Designing a minibinder against a FluMu N-terminal domain protein

Our target is a Mu-like prophage FluMu N-terminal domain-containing protein from Rodentibacter, possibly just one domain of it.

Here is its sequence: MDETPKPDENEAEKSNAEQVKIESNVIEPVAYSVKLRPIHPQSSYGRAGFRFTKEAETVIDVNDITPDKVILLAEDPWLELIPVCEE

We start from this 93-residue minibinder: SDDEKIEKIKQIVKRIGKYFEKNGLIYPDEERNRAFKIMLKITLPVLYKRIGISDSVKRKATEYLREKFGFSEEEAKEIFNGKFFRPKKRKKQ

The two are predicted to dock like this:
């Protein structure tokens, strides 16, 4: 029984240009608008470092929140998160 | 064409993945599908409104979303018919 040599390969094919830049009009949100849903038992609610009310939206600039926190807010059943996008 | 529109949806999926990577987010398997599902609910309505979608594209997109990320049929339908974003345009006085 012997060992097989370990071939290492494929260092020469990094960054193969897949140049299909579909200049899609993918809209990035510039902010998120978040309100506490009326069914929540209290009038305000804190999540992910922000506080929300039923009466007014809280607008969070995209540069003030990380994607993990966006997901926390978006998945929270007490909150309604709506992206704000340029037209 | 229908195929081009489905490809635009797949490009949003790629972009979301890059967004996670740039922020050092690594999700285990099931959580990854849930994270993508949530981000797609945020971003796809904007795309759909911009490119317009036919019933054929709606069916293909629904099939893709359900199979890839576990969307329910109702969730996919909400994205087509709901208002899921606000224009940034500010009112002038």
């Amino acid at each position: 029984m012997d060992e097989t040599p370990k071939p290492d390969e494929n260092e020469a094919e990094k960054s193969n240009a897949e140049q299909v830049k579909i200049e899609s009009n993918v809209i990035e949100p510039v902010a998120y608008s978040v309100k506490l849903r009326p069914i929540h038992p209290q009038s305000s609610y804190g999540r992910a470092g922000f506080r929300f009310t039923k009466e007014a939206e809280t607008v969070i600039d995209v540069n003030d929140i990380t994607p993990d926190k966006v997901i926390l807010l978006a998945e929270d059943p007490w909150l309604e998160l709506i992206p704000v996008c340029e037209e | 064409s229908d195929d081009e529109k489905i490809e635009k949806i797949k490009q949003i999926v790629k972009r979301i993945g890059k967004y996670f990577e740039k922020n050092g987010l690594i999700y285990p398997d099931e959580e990854r599908n849930r994270a993508f599902k949530i981000m797609l609910k945020i971003t796809l309505p904007v795309l759909y409104k911009r490119i317009g979608i036919s019933d054929s594209v709606k069916r293909k997109a629904t099939e893709y979303l359900r199979e890839k990320f576990g969307f329910s049929e109702e969730e996919a339908k909400e994205i087509f018919n709901g208002k899921f974003f606000r224009p940034k345009k500010r009112k002038k006085q």

The site includes a target helix carrying Pro67, Ile71 and Glu75, a strand running through Pro83 and Cys85, and a stretch around Ile27 and Glu28. Every structure here is computed, and every change in binding reflects a model's judgment of the interface, not a measurement. Each design makes replacements in the binder and is compared with the best so far, the parent sequence.

We begin with Ile42Glu, under which predicted affinity goes down sharply. In the parent, Ile42 rests against the target's Leu81 and Pro83; with glutamate, the model cannot place the binder reliably. Burying a charge against nonpolar side chains is probably too costly.

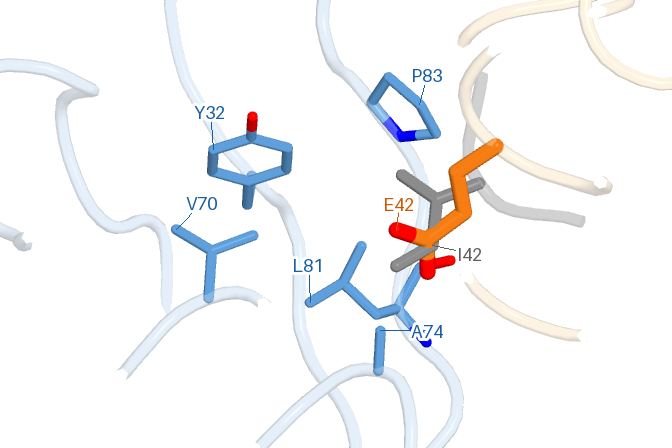
Ile42Glu near target Tyr32, Val70, Ala74, Leu81 and Pro83, with the old side chain gray, the new one orange and target residues blue. Here and below, any dashes link polar atoms that lie close in one sampled model; some don't hold up in repeat predictions, and the text doesn't count them.

One would expect the Gln11Arg and Phe85Glu variant to bind about as tightly as the parent sequence. Position 11 has no lasting contact either way. Position 85 gives up target Pro83 and Cys85, while contacts elsewhere are both gained and lost, perhaps balancing out. The parent stays.

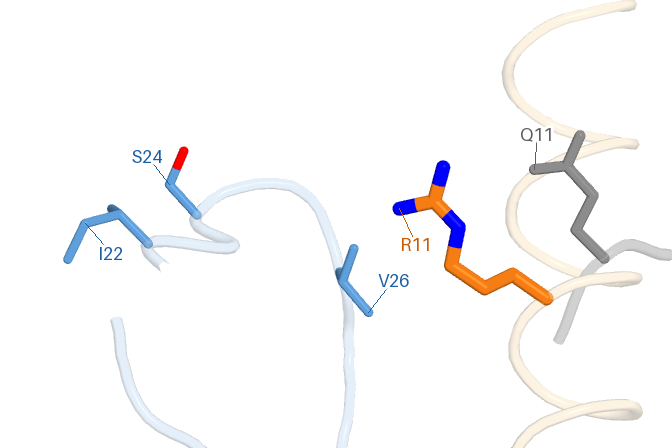
Gln11Arg near target Ile22, Ser24 and Val26.

With Tyr27His, Phe84Tyr, Phe85Val and Pro87Glu together, binding is expected to decrease greatly. Of the old residues, only Phe85 sits firmly against the target, and the variant has no dependable binding arrangement. We cannot assign blame among them.

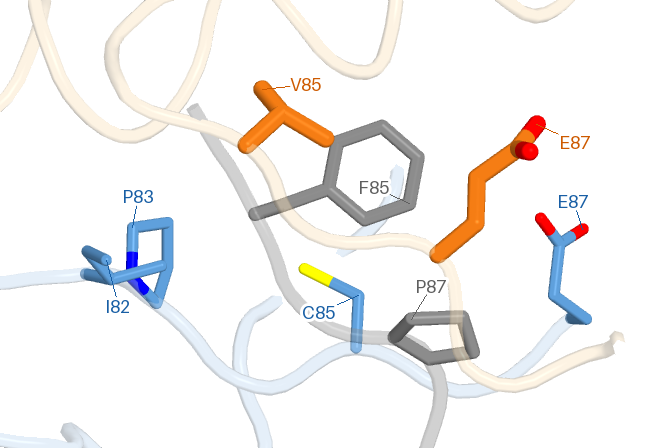
Phe85Val and Pro87Glu, overlaid on the earlier complex, near target Ile82, Pro83, Cys85 and Glu87.

Under Pro87Phe, predicted affinity goes up. The proline only grazes target Cys85, whereas phenylalanine lies against target Pro83, and aromatic rings often pair well with proline. Nearby, the binder's Arg86 gains a salt bridge to target Glu80, and its Lys88 a hydrogen bond to target Ser33. This becomes the parent sequence.

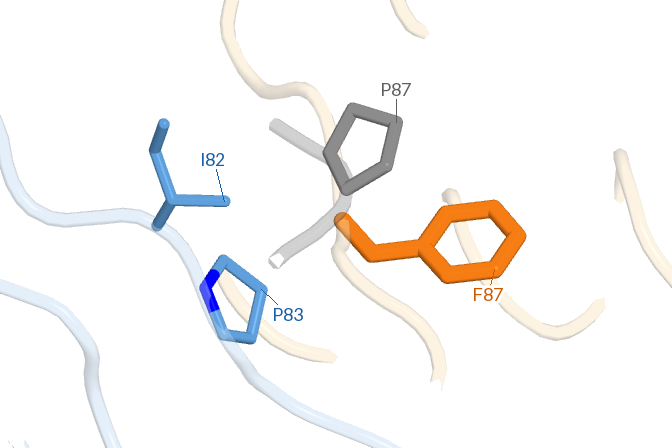
Pro87Phe near target Ile82 and Pro83, with the old binder overlaid on the new complex.

Next come Lys8Tyr and Tyr19Arg, a pair we would expect to bind more tightly than the parent. Lys8 has no regular partner, but tyrosine reaches target Ile22. Arg19 keeps the contact with target Pro67, though not the tyrosine's hydrogen bond to the Ile65 backbone. The new nonpolar contact may explain the gain, but neither replacement is tested alone. Both carry forward.

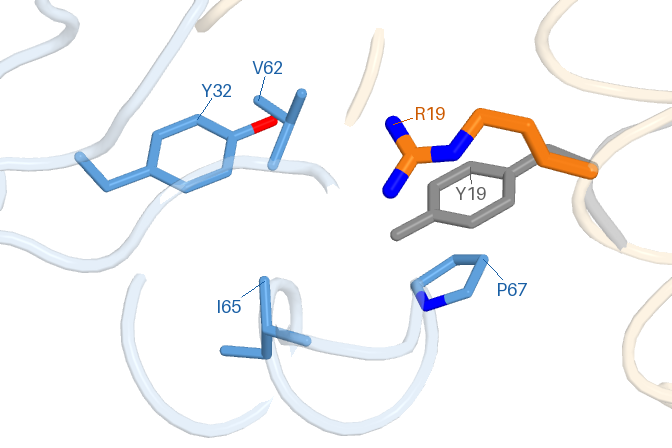
Tyr19Arg near target Tyr32, Val62, Ile65 and Pro67, with the old binder overlaid on the new complex.

Once Lys89Ile is made, binding is expected to decrease. Both side chains lie against target Glu87, so the contacts do not explain it, although losing a positive charge beside glutamate could matter. We keep the parent.

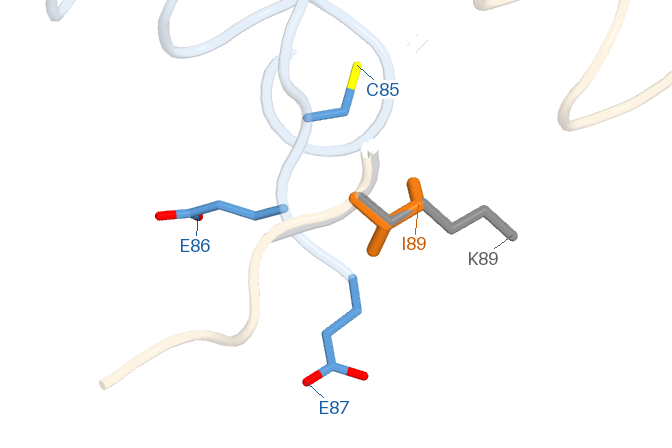
Lys89Ile near target Cys85, Glu86 and Glu87.

Under Lys91Leu, modelled affinity goes down. Leucine makes fuller contact with target Glu87 than the lysine does, but a greasy side chain is plausibly a poorer neighbor for an acid. More contact need not mean a better design.

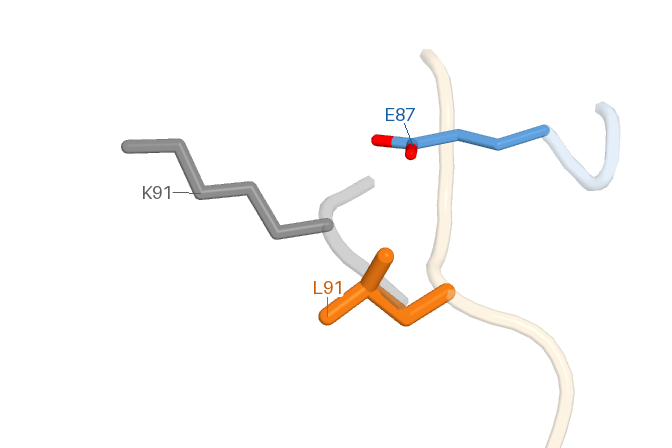
Lys91Leu near target Glu87.

One would expect the Phe69Tyr and Lys89Val variant to bind much more weakly than the parent. Position 69, in the third helix, stays off the interface, and valine touches target Glu87 as lysine does. Nothing in these contacts accounts for so large a drop.

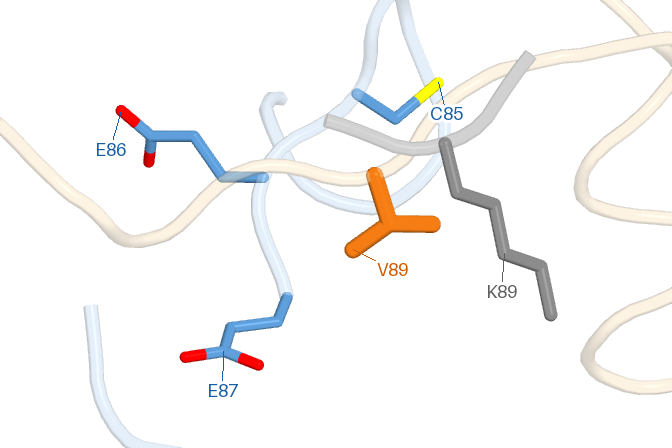
Lys89Val near target Cys85, Glu86 and Glu87, with the old binder overlaid on the new complex.

With Glu7Gln, Arg19Lys, Leu25Phe and Val46Glu, binding is expected to fall steeply, and no trustworthy complex emerges. Val46Glu is a natural suspect, since it puts an acid where valine nestles among target Ile27, Glu28, Pro29 and Cys85. But positions 19 and 25 also touch target Pro67, so the cause remains open.

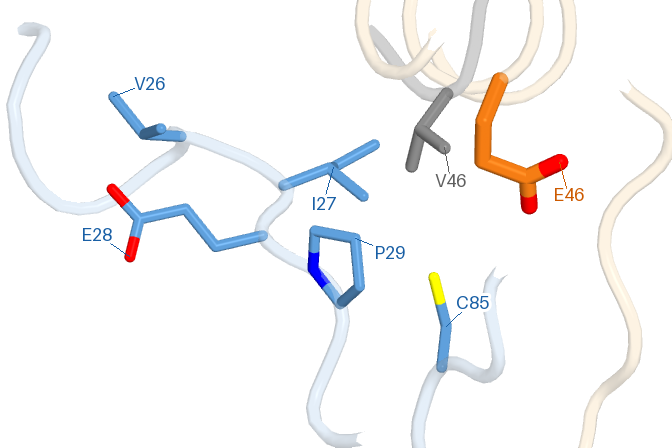
Val46Glu near target Val26, Ile27, Glu28, Pro29 and Cys85.

Under Glu7Ser, predicted affinity holds about steady. Neither side chain at this first-helix position engages the target consistently, which fits the result. The parent sequence is unchanged.

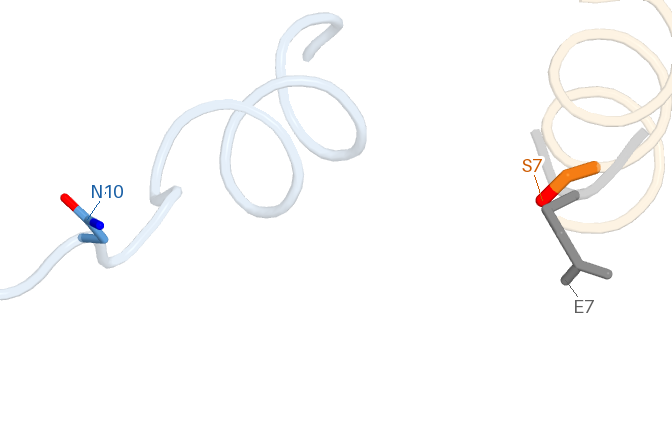
Glu7Ser near target Asn10.

Now take Leu25Ile, Thr43His, Lys89Val and Lys92Arg, which together should, by the model's estimate, bind more tightly. Ile25 keeps leucine's partners, target Pro67 and Asp68, and Val89 stays against target Glu87. His43 retains target Pro29 and adds packing and a hydrogen bond with Tyr32. Arg92, still against target Glu86, adds a salt bridge to Glu23 and a hydrogen bond to the Glu87 backbone.

These polar links could drive the gain, though none is isolated, and we see that Val89 can belong to an improved design. This is our new parent sequence.

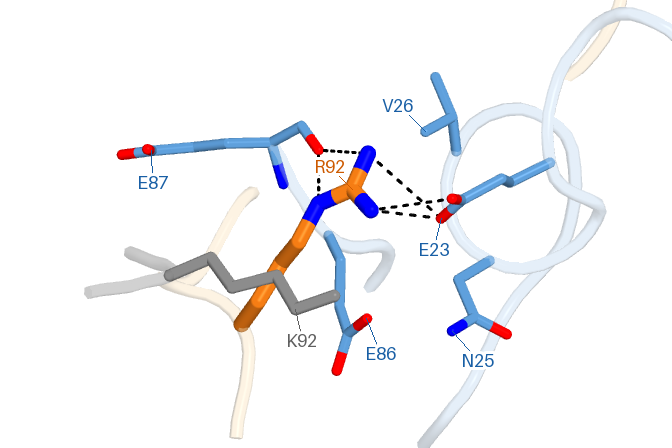
Lys92Arg near target Glu23, Asn25, Val26, Glu86 and Glu87.

With Tyr27Ser, binding is expected to decrease greatly. This loop tyrosine only brushes target Asp68, and serine loses even that. The binder's Phe20 also lets go of target Ile71, suggesting that the large ring helps position its neighbors.

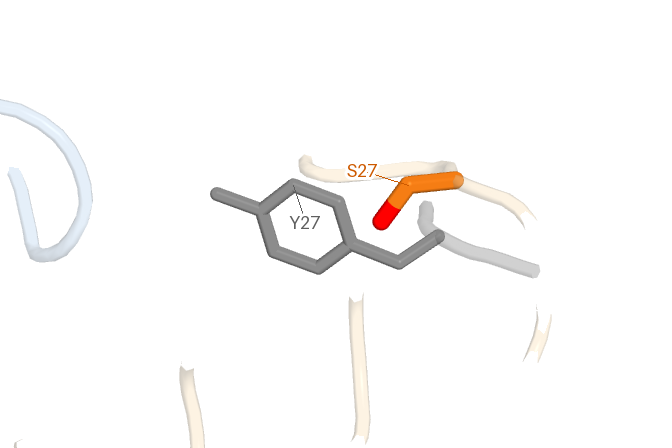
Tyr27Ser, with the old binder overlaid on the new complex and no target residue close enough to draw.

Under Ala35Gly, predicted affinity drops sharply. Both residues skim target Ile71, yet binder positions 42, 50 and 88 lose contact with target Ala74, Cys85 and Val84, respectively. Glycine tends to destabilize helices, so it may loosen the second helix.

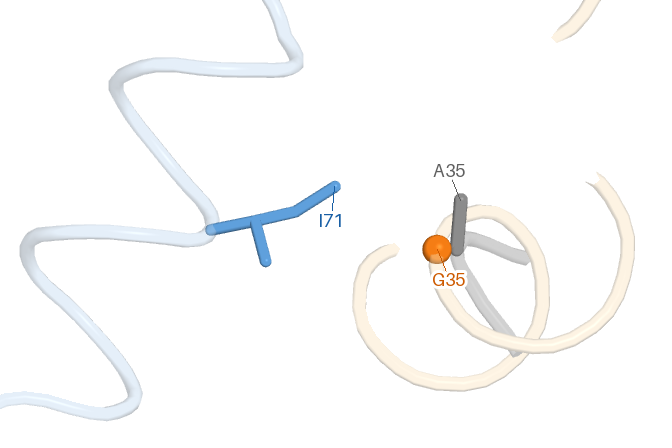
Ala35Gly near target Ile71.

One would expect the Glu7Arg, Tyr8Val, Ile25Arg and Gln93Asn variant to bind far more weakly. In the parent, Tyr8 covers target Val20, Ile22 and Ile27 and hydrogen-bonds to the Ile22 backbone; valine loses that bond and Val20. Arg25 trades packing against target Pro67 and Asp68 for a salt bridge to Asp68. Positions 7 and 93 have little or no contact. Lost packing is a plausible cause, but we cannot apportion it.

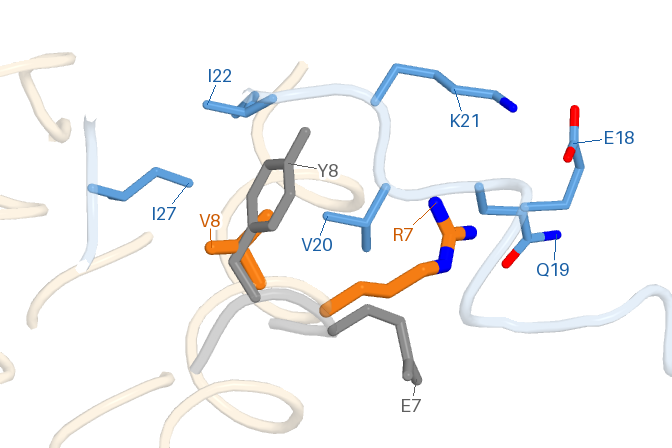
Tyr8Val and Glu7Arg near target Val20, Lys21, Ile22 and Ile27.

When Ala35Gly is paired with Arg50Lys, binding is expected to decrease relative to the parent. Gly35 again skims target Ile71. Arg50 hydrogen-bonds to the backbones of target Val26 and Glu86 and touches Cys85; lysine loses the Val26 bond and the Cys85 contact. The drop is smaller than with glycine alone, which the contacts leave unexplained.

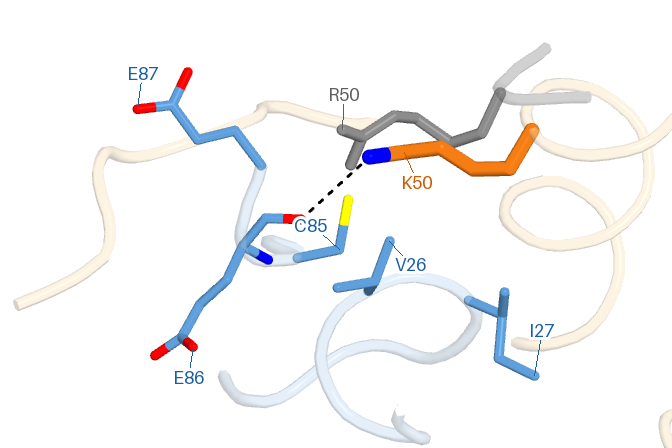
Arg50Lys near target Val26, Ile27, Cys85, Glu86 and Glu87.

Under Asn33Arg and Arg50Lys, predicted affinity goes down. Binder position 33 has no stable partner before or after. Lys50 keeps both backbone bonds this time but again loses target Cys85. Arginine's broader tip may fit better here, although lysine is never tested alone.

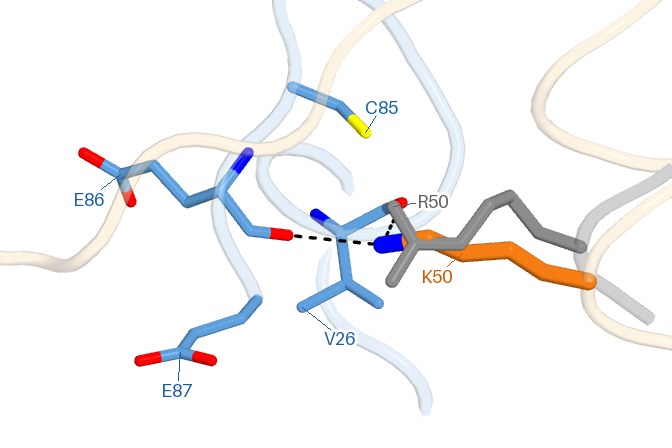
Arg50Lys near target Val26, Cys85, Glu86 and Glu87, with the old binder overlaid on the new complex.

The best design therefore carries Lys8Tyr, Tyr19Arg, Leu25Ile, Thr43His, Pro87Phe, Lys89Val and Lys92Arg. It is predicted to bind far better than the start, with a confidently modelled interface.

Its sequence is: SDDEKIEYIKQIVKRIGKRFEKNGIIYPDEERNRAFKIMLKIHLPVLYKRIGISDSVKRKATEYLREKFGFSEEEAKEIFNGKFFRFKVRKRQ

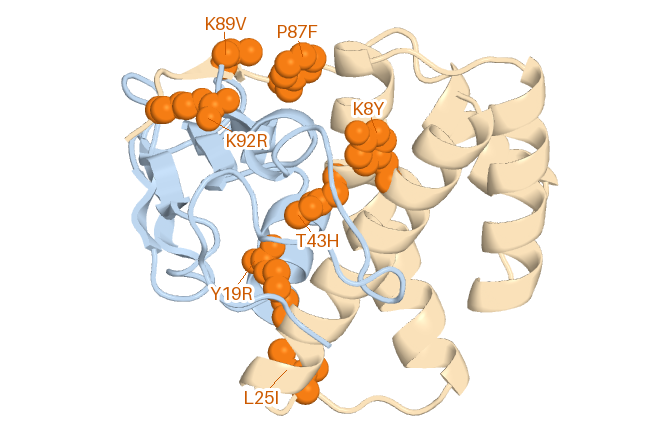
The final complex, with the target pale blue, the binder pale orange and side chains that differ from the start as orange spheres.

So what does this target want? The predictions favor a nonpolar center: the binder's Phe20, Ile25, Ile38 and Met39 around target Pro67 and Ile71, its Ile42 and Phe87 against target Pro83, and its Val46 against target Ile27 and Cys85. Of these, single replacements directly support Ile42 and Phe87.

Around that center, the favored design uses rings that can also hydrogen-bond, Tyr8 at target Ile22 and His43 at target Tyr32. Its arginines at 19 and 50 grip the target's backbone, while those at 15, 34, 86, 90 and 92 meet acidic side chains. Binder residues 88 to 90 pair as a strand with the target's Pro83 to Glu87.

The predictions argue against an acid at binder position 42, and less certainly at 46, and against swapping Lys89 for isoleucine or Lys91 for leucine. They also favor keeping Tyr27 and Ala35, which scarcely meet the target but may hold the binding surface in shape.